A phenylalanine on a strand, the only one in the site, lies near a helix rich in alanine, serine and leucine on this target, a DUF1659 domain-containing protein from Bacillaceae. The binder is a nanobody of 124 residues. All structures and outcomes here are computed predictions, unconfirmed by experiment.

The target sequence is: MAETLLKESRLKLIFDNGVDGDGKQLFKSKTFSNIRLDSTPDELQSAAQAIASLSQKALYGVERNDSSDIQA

The starting nanobody is: QVQLVESGGGLVQAGGSLRLSCAASGFTSDNYVDGWYRQAPGKQRELVAAIVSSGFIAEGDSVKGRFTISRGNAKNTVYLQMNSLSVEDTAVYYCARLKQYKGYRPPPGNKLYWGQGTQVTVSS

The predicted pose of the binder on its target:
């Protein structure tokens, strides 16, 4: 009946951005589009780590954000 | 023995295009991240674009799809095609290379290599 169709995936890098004046941990994120829909978690983690290696901030986490159509 | 050498910089009019090249030599692996960074006077060095070994490309926010990073067929040359240039793009452009690694921190001895930079000046 209804089906989902994956149409877009994005890679979100979450960086540790220090602490504020009250000692709360701060984060900064960067999202990259145009990732292959068939990318594996291992490929995505390797890409994120490689990209983060060229930055001055420690990598805290990596997320994959998917967008799908719901088709009847 | 490893070396990165940038070329192709120079003076260009606003609205123009320029193609930078980075020749990599002495590297013994094919599992690298290559990137272009730039530093304008009085500013911090910022990522322009990066390409990982799988072909995934990341673009810096400030270039908004105007610049395209690519590799030559033999993966010894990294290119940056810069289009729709404006005065704000005036900077020293550096290529950088890092061997990809597992984990969130580079292992000991896995260092970031930089070229000496090439100047790009955009005039009005």
């Amino acid at each position: 009946m209804a089906e989902t169709l994956l149409k877009e995936s994005r890679l979100k890098l979450i960086f540790d951005n220090g602490v504020d004046g009250d000692g709360k941990q701060l984060f900064k994120s960067k999202t990259f589009s145009n990732i292959r829909l068939d990318s594996t978690p291992d490929e995505l983690q390797s890409a994120a780590q490689a990209i983060a290696s060229l930055s001055q901030k420690a990598l805290y986490g990596v997320e994959r954000n998917d967008s799908s159509d719901i088709q009847a | 023995q490893v070396q990165l050498v940038e070329s192709g910089g120079g003076l260009v009019q606003a609205g123009g295009s320029l193609r930078l090249s980075c020749a990599a030599s002495g590297f013994t692996s094919d599992n690298y991240v290559d990137g272009w960074y730039r530093q304008a006077p009085g500013k911090q060095r910022e990522l322009v674009a990066a390409i990982v070994s799988s072909g995934f490309i990341a673009e810096g926010d400030s270039v908004k799809g105007r610049f395209t990073i690519s590799r030559g067929n033999a993966k010894n040359t990294v290119y940056l095609q810069m289009n729709s240039l404006s005065v704000e793009d005036t900077a020293v452009y550096y290529c950088a290379r890092l061997k990809q690694y597992k984990g969130y921190r580079p292992p000991p001895g896995n260092k970031l290599y930089w070229g000496q930079g090439t100047q790009v000046t955009v005039s009005s």

Numbering runs sequentially along each chain and follows no antibody scheme. Each design is compared with the template, meaning the best design so far, which at first is the starting nanobody.

What happens with V to F at position 52, in CDR2, together with G to Y at position 103, in CDR3?

The design comes out behind in the prediction. Both substitutions add aromatic bulk, but neither the template nor the variant is placed reliably on the target, so contacts cannot explain the result.

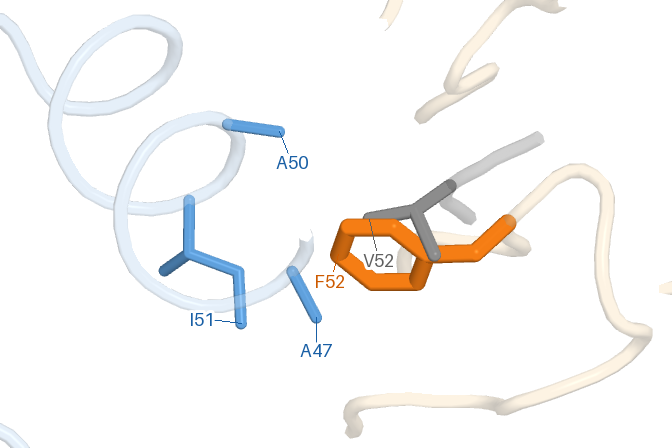
V to F at position 52, with the old side chain gray, the new one orange, and target A47, A50 and I51 blue. Here and below, any dashes link polar atoms that lie close in one sampled model; a bond that most other predictions lack is treated as absent in the text.

What does A to Y at position 58, in CDR2, do?

It comes out about level, and alanine stays. The nanobody's placement is uncertain with either residue, so this says little about the room available for a ring.

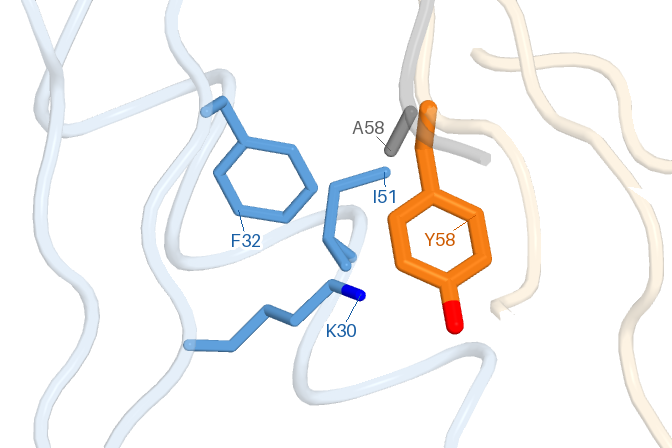
A to Y at position 58, with target K30, F32 and I51.

How does V to Y at position 52 fare alone?

The modelled interface deteriorates. This time the cost belongs to a single large aromatic residue, though there is still no dependable pose to show why.

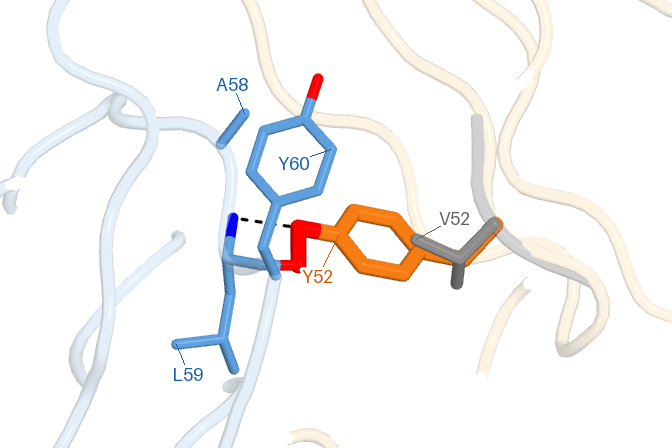
V to Y at position 52, the old binder laid onto the new pose, with target A58, L59 and Y60.

What about Q to E at position 100, in CDR3?

This design comes out far ahead in the prediction and becomes the template. The nanobody now takes a well-defined position, with its E100 against A50 of the target helix. Glutamate keeps roughly the shape of glutamine and adds a negative charge, but contact with an alanine does not explain why that helps so much.

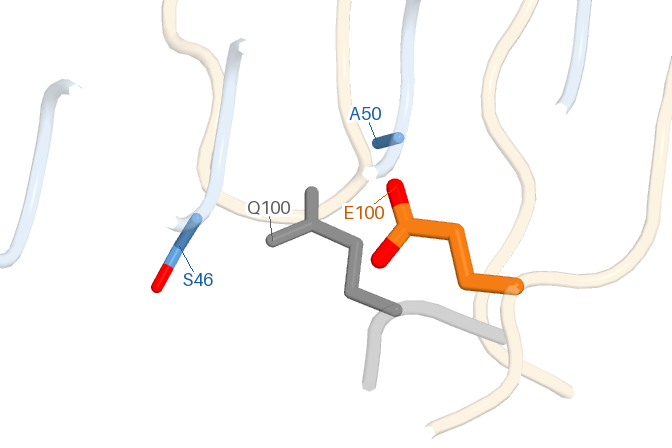
Q to E at position 100, with target S46 and A50.

What follows from E to F at position 59, in CDR2?

The modelled interface deteriorates sharply. Binder E59 makes a backbone-to-backbone hydrogen bond with target S33, whereas phenylalanine only grazes target F32. The nanobody shifts: its E46 loses a salt bridge to target K30, its L47 loses a backbone hydrogen bond to the same lysine, and its A50 leaves target I51.

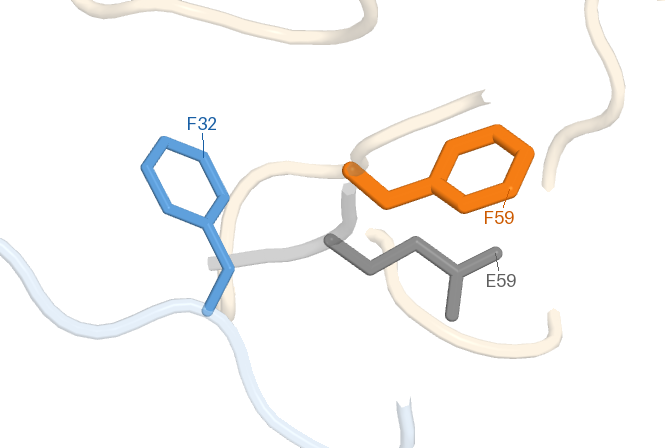
E to F at position 59, with target F32.

And E to I at position 59?

It falls far behind in the prediction, and the pose becomes uncertain. Two differently shaped hydrophobic residues fare badly here, suggesting that a polar or charged side chain helps keep the backbone paired with target S33.

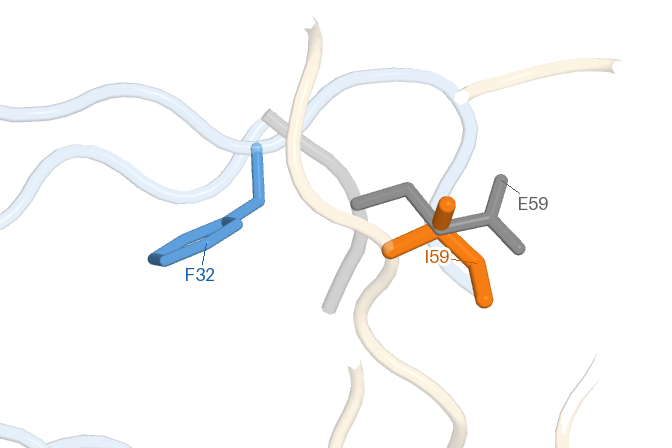
E to I at position 59, with target F32.

How does the complex respond to L to N at position 112, in CDR3?

The design comes out behind in the prediction. Leucine rests against target Q56, while asparagine hydrogen bonds to target S53 in a shifted pose. Binder Y37 moves its hydrogen bond from the backbone of target L54 to that of target A50. Binder R45 and L47 pick up target L54 and I51 respectively, but binder V33 leaves L54 and the salt bridge to target K30 breaks.

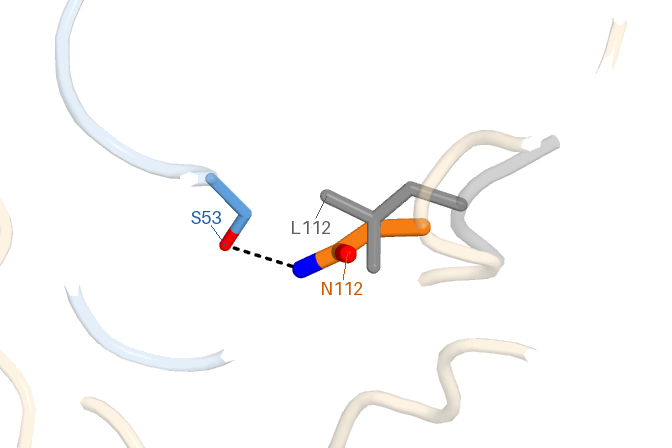
L to N at position 112, the old binder laid onto the new pose, with target S53.

What does L to V at position 112 give?

The modelled interface deteriorates greatly. Valine lies against target S53 instead of Q56, with the same rearrangement seen for asparagine. Since valine is also hydrophobic, the template's pose probably depends on leucine's reach and shape.

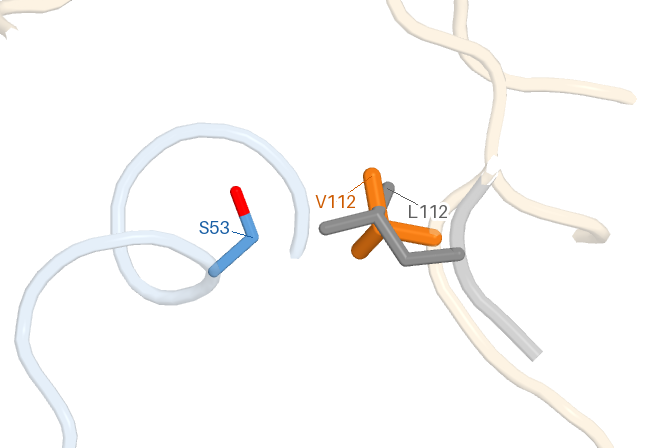
L to V at position 112, the old binder laid onto the new pose, with target S53.

What if V to T at position 52 is combined with E to Y at position 59?

The pair lands far behind in the prediction. In the template, V52 touches target A47 and A50, and E59 pairs with target S33; the variant has no reliable placement. Threonine brings a hydroxyl to a nonpolar contact and tyrosine replaces a charge with a ring, so either could be responsible.

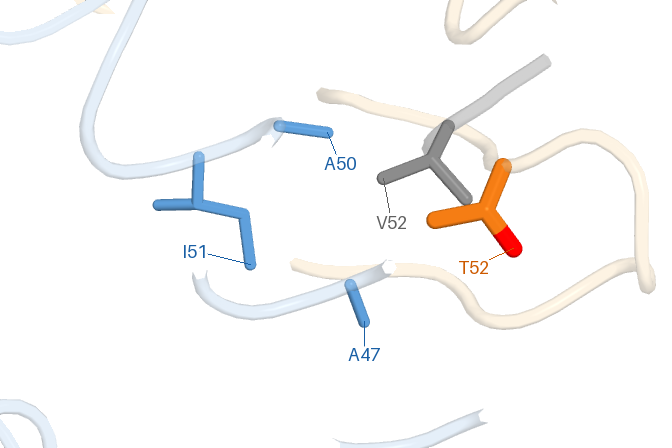
V to T at position 52, with target A47, A50 and I51.

How does A to Y at position 58 fare on the template carrying E100?

Here the modelled interface deteriorates severely. The binder's alanine sits against target F32, and with tyrosine the defined pose disappears, plausibly through crowding. The same substitution may have looked neutral earlier because there was no settled interface to disturb.

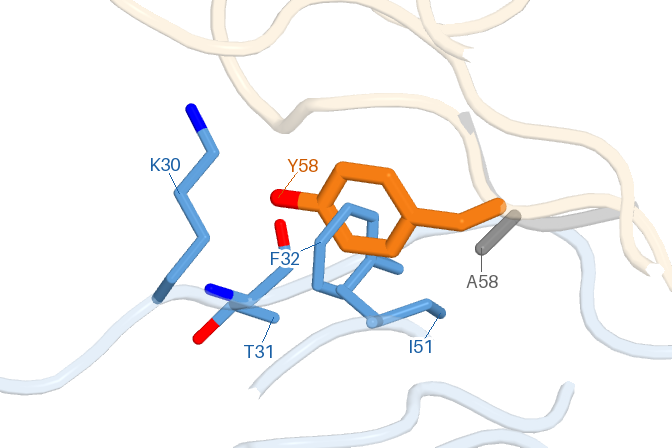
A to Y at position 58, the variant laid onto the template's pose, with target K30, T31, F32 and I51.

What comes of F to G at position 56 with A to V at position 58, both in CDR2?

The design comes out far behind in the prediction. Binder F56 covers target I35, L44 and A47, whereas glycine merely brushes R36 and E43. Valine keeps target F32 and reaches I35 and A47, but the nanobody shifts, losing contacts with target L54 and the salt bridge to K30. The effects of the two substitutions cannot be separated.

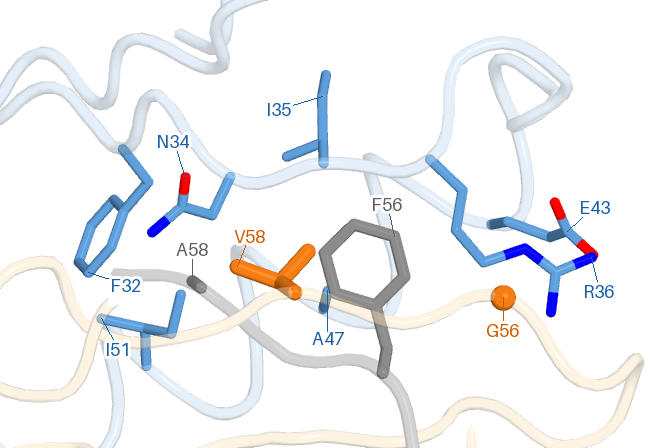
F to G at position 56 and A to V at position 58, with target residues including F32, I35, R36, E43 and A47.

What about F to T at position 56 by itself?

The modelled interface deteriorates steeply. Threonine only skims target R36 and A47, apparently too small and polar to cover the hydrophobic patch under the ring. Binder V52 loses target A50 and binder Y101 loses its hydrogen bond to target S53, and new contacts with target N34 and L54 do not compensate.

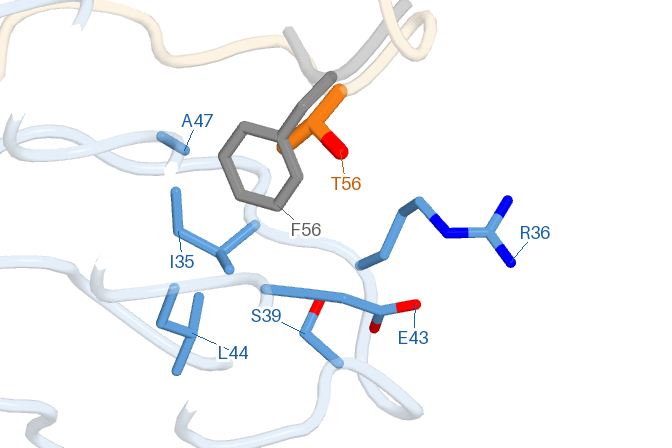
F to T at position 56, with target residues including I35, R36, L44 and A47.

Where does V to E at position 52 leave the design?

It ends up far behind in the prediction. Glutamate keeps contact with target A47 but loses target A50, while binder E59 gains a hydrogen bond to target N34. The likely cost is a charge held against a nonpolar helix face with no partner to offset it.

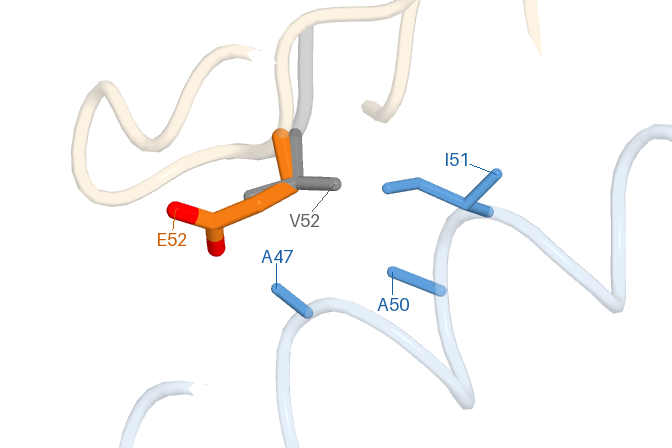
V to E at position 52, with target A47, A50 and I51.

What is the effect of A to W at position 58?

The modelled interface deteriorates by a wide margin. Tryptophan touches target I51 as well as F32, but the nanobody moves, and its framework residues E46 and L47 lose their hold on the target strand at K30 and F32. As with tyrosine, the ring seems too large for the alanine's place.

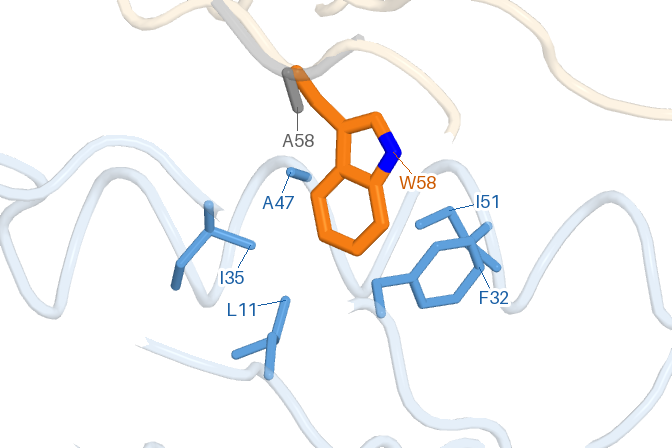
A to W at position 58, the old binder laid onto the new pose, with target L11, F32, I35, A47 and I51.

How do I to M at position 57, in CDR2, and K to S at position 102, in CDR3, do together?

They come out ahead in the prediction, and both enter the template. Methionine, like isoleucine, makes only glancing contact with target I35, and neither residue at position 102 engages the target consistently. The contacts do not explain the gain or assign it to either substitution.

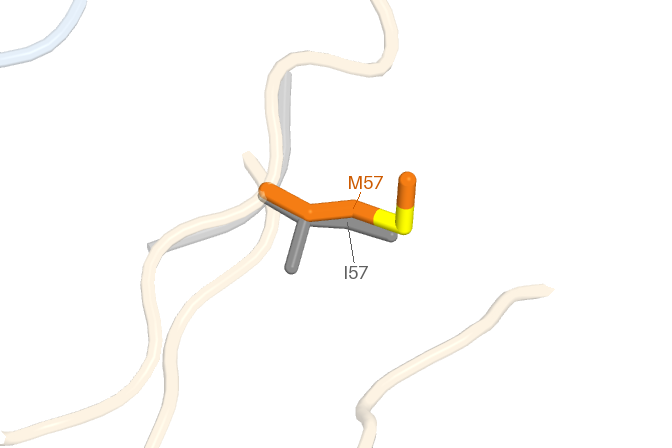
I to M at position 57, with no target residue close enough to be drawn.

What does N to H at position 110, in CDR3, bring?

The prediction is essentially unchanged, and the template keeps asparagine. This fits a position where neither side chain has a lasting contact with the target.

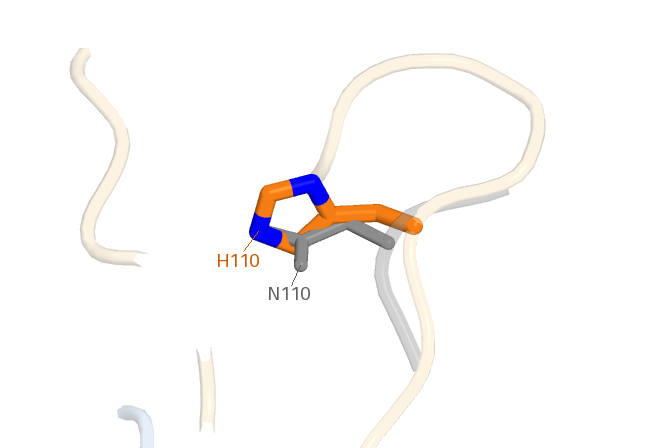
N to H at position 110, with no target residue near enough to show.

What happens with L to A at position 98, in CDR3?

The modelled interface improves, and the substitution is kept. Alanine touches target S53 and L54 just as leucine does. Binder L47 gains target L54, binder V52 trades target A47 for I51, and binder Y101 gains a backbone hydrogen bond to target S53, although binder Y37 loses its packing against L54. The smaller side chain may let the helix settle more snugly.

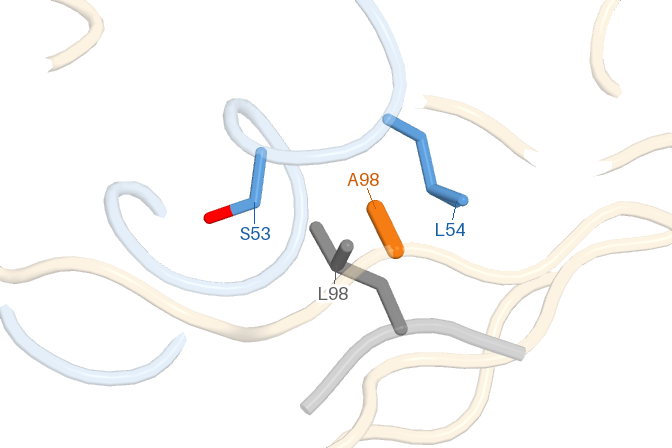
L to A at position 98, with target S53 and L54.

The best design overall carries Q to E at position 100, I to M at position 57, K to S at position 102 and L to A at position 98. It comes out far ahead of the start, with a confidently predicted interface.

Its sequence is: QVQLVESGGGLVQAGGSLRLSCAASGFTSDNYVDGWYRQAPGKQRELVAAIVSSGFMAEGDSVKGRFTISRGNAKNTVYLQMNSLSVEDTAVYYCARAKEYSGYRPPPGNKLYWGQGTQVTVSS

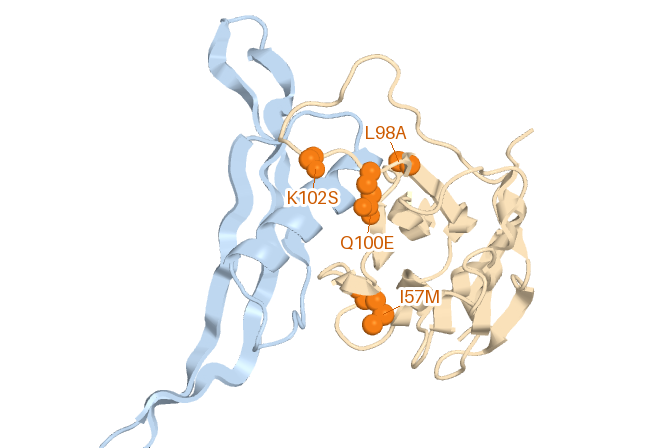
The whole final complex, with the target pale blue, the binder pale orange and side chains that differ from the start as orange spheres.

What does this target want from a binder?

The predictions favor nonpolar side chains of well-matched size against the target's helix and F32. On the binder, that means an aromatic F56 over target I35, L44 and A47, a compact V52 against target A50 and I51, alanines at positions 58 and 98, and a leucine at 112 reaching target L54 and Q56. They also favor glutamate at positions 100 and 59, although no salt bridge accounts for either.

Polar contacts line the target's strands in the model: binder E46 and D61 form salt bridges with target K30 and R10, while the backbones of binder E59 and D61 pair with target S33 and T31. Binder Y37, Y101, G103 and Y104 hydrogen bond along the helix, though none of these four is varied alone.

The predictions disfavor large rings at positions 52 and 58, a negative charge at 52, a small residue at 56, hydrophobic replacements at 59 and shorter side chains at 112. Every design that shifts the established pose and loses the salt bridge to target K30 comes out behind, whatever contacts it gains.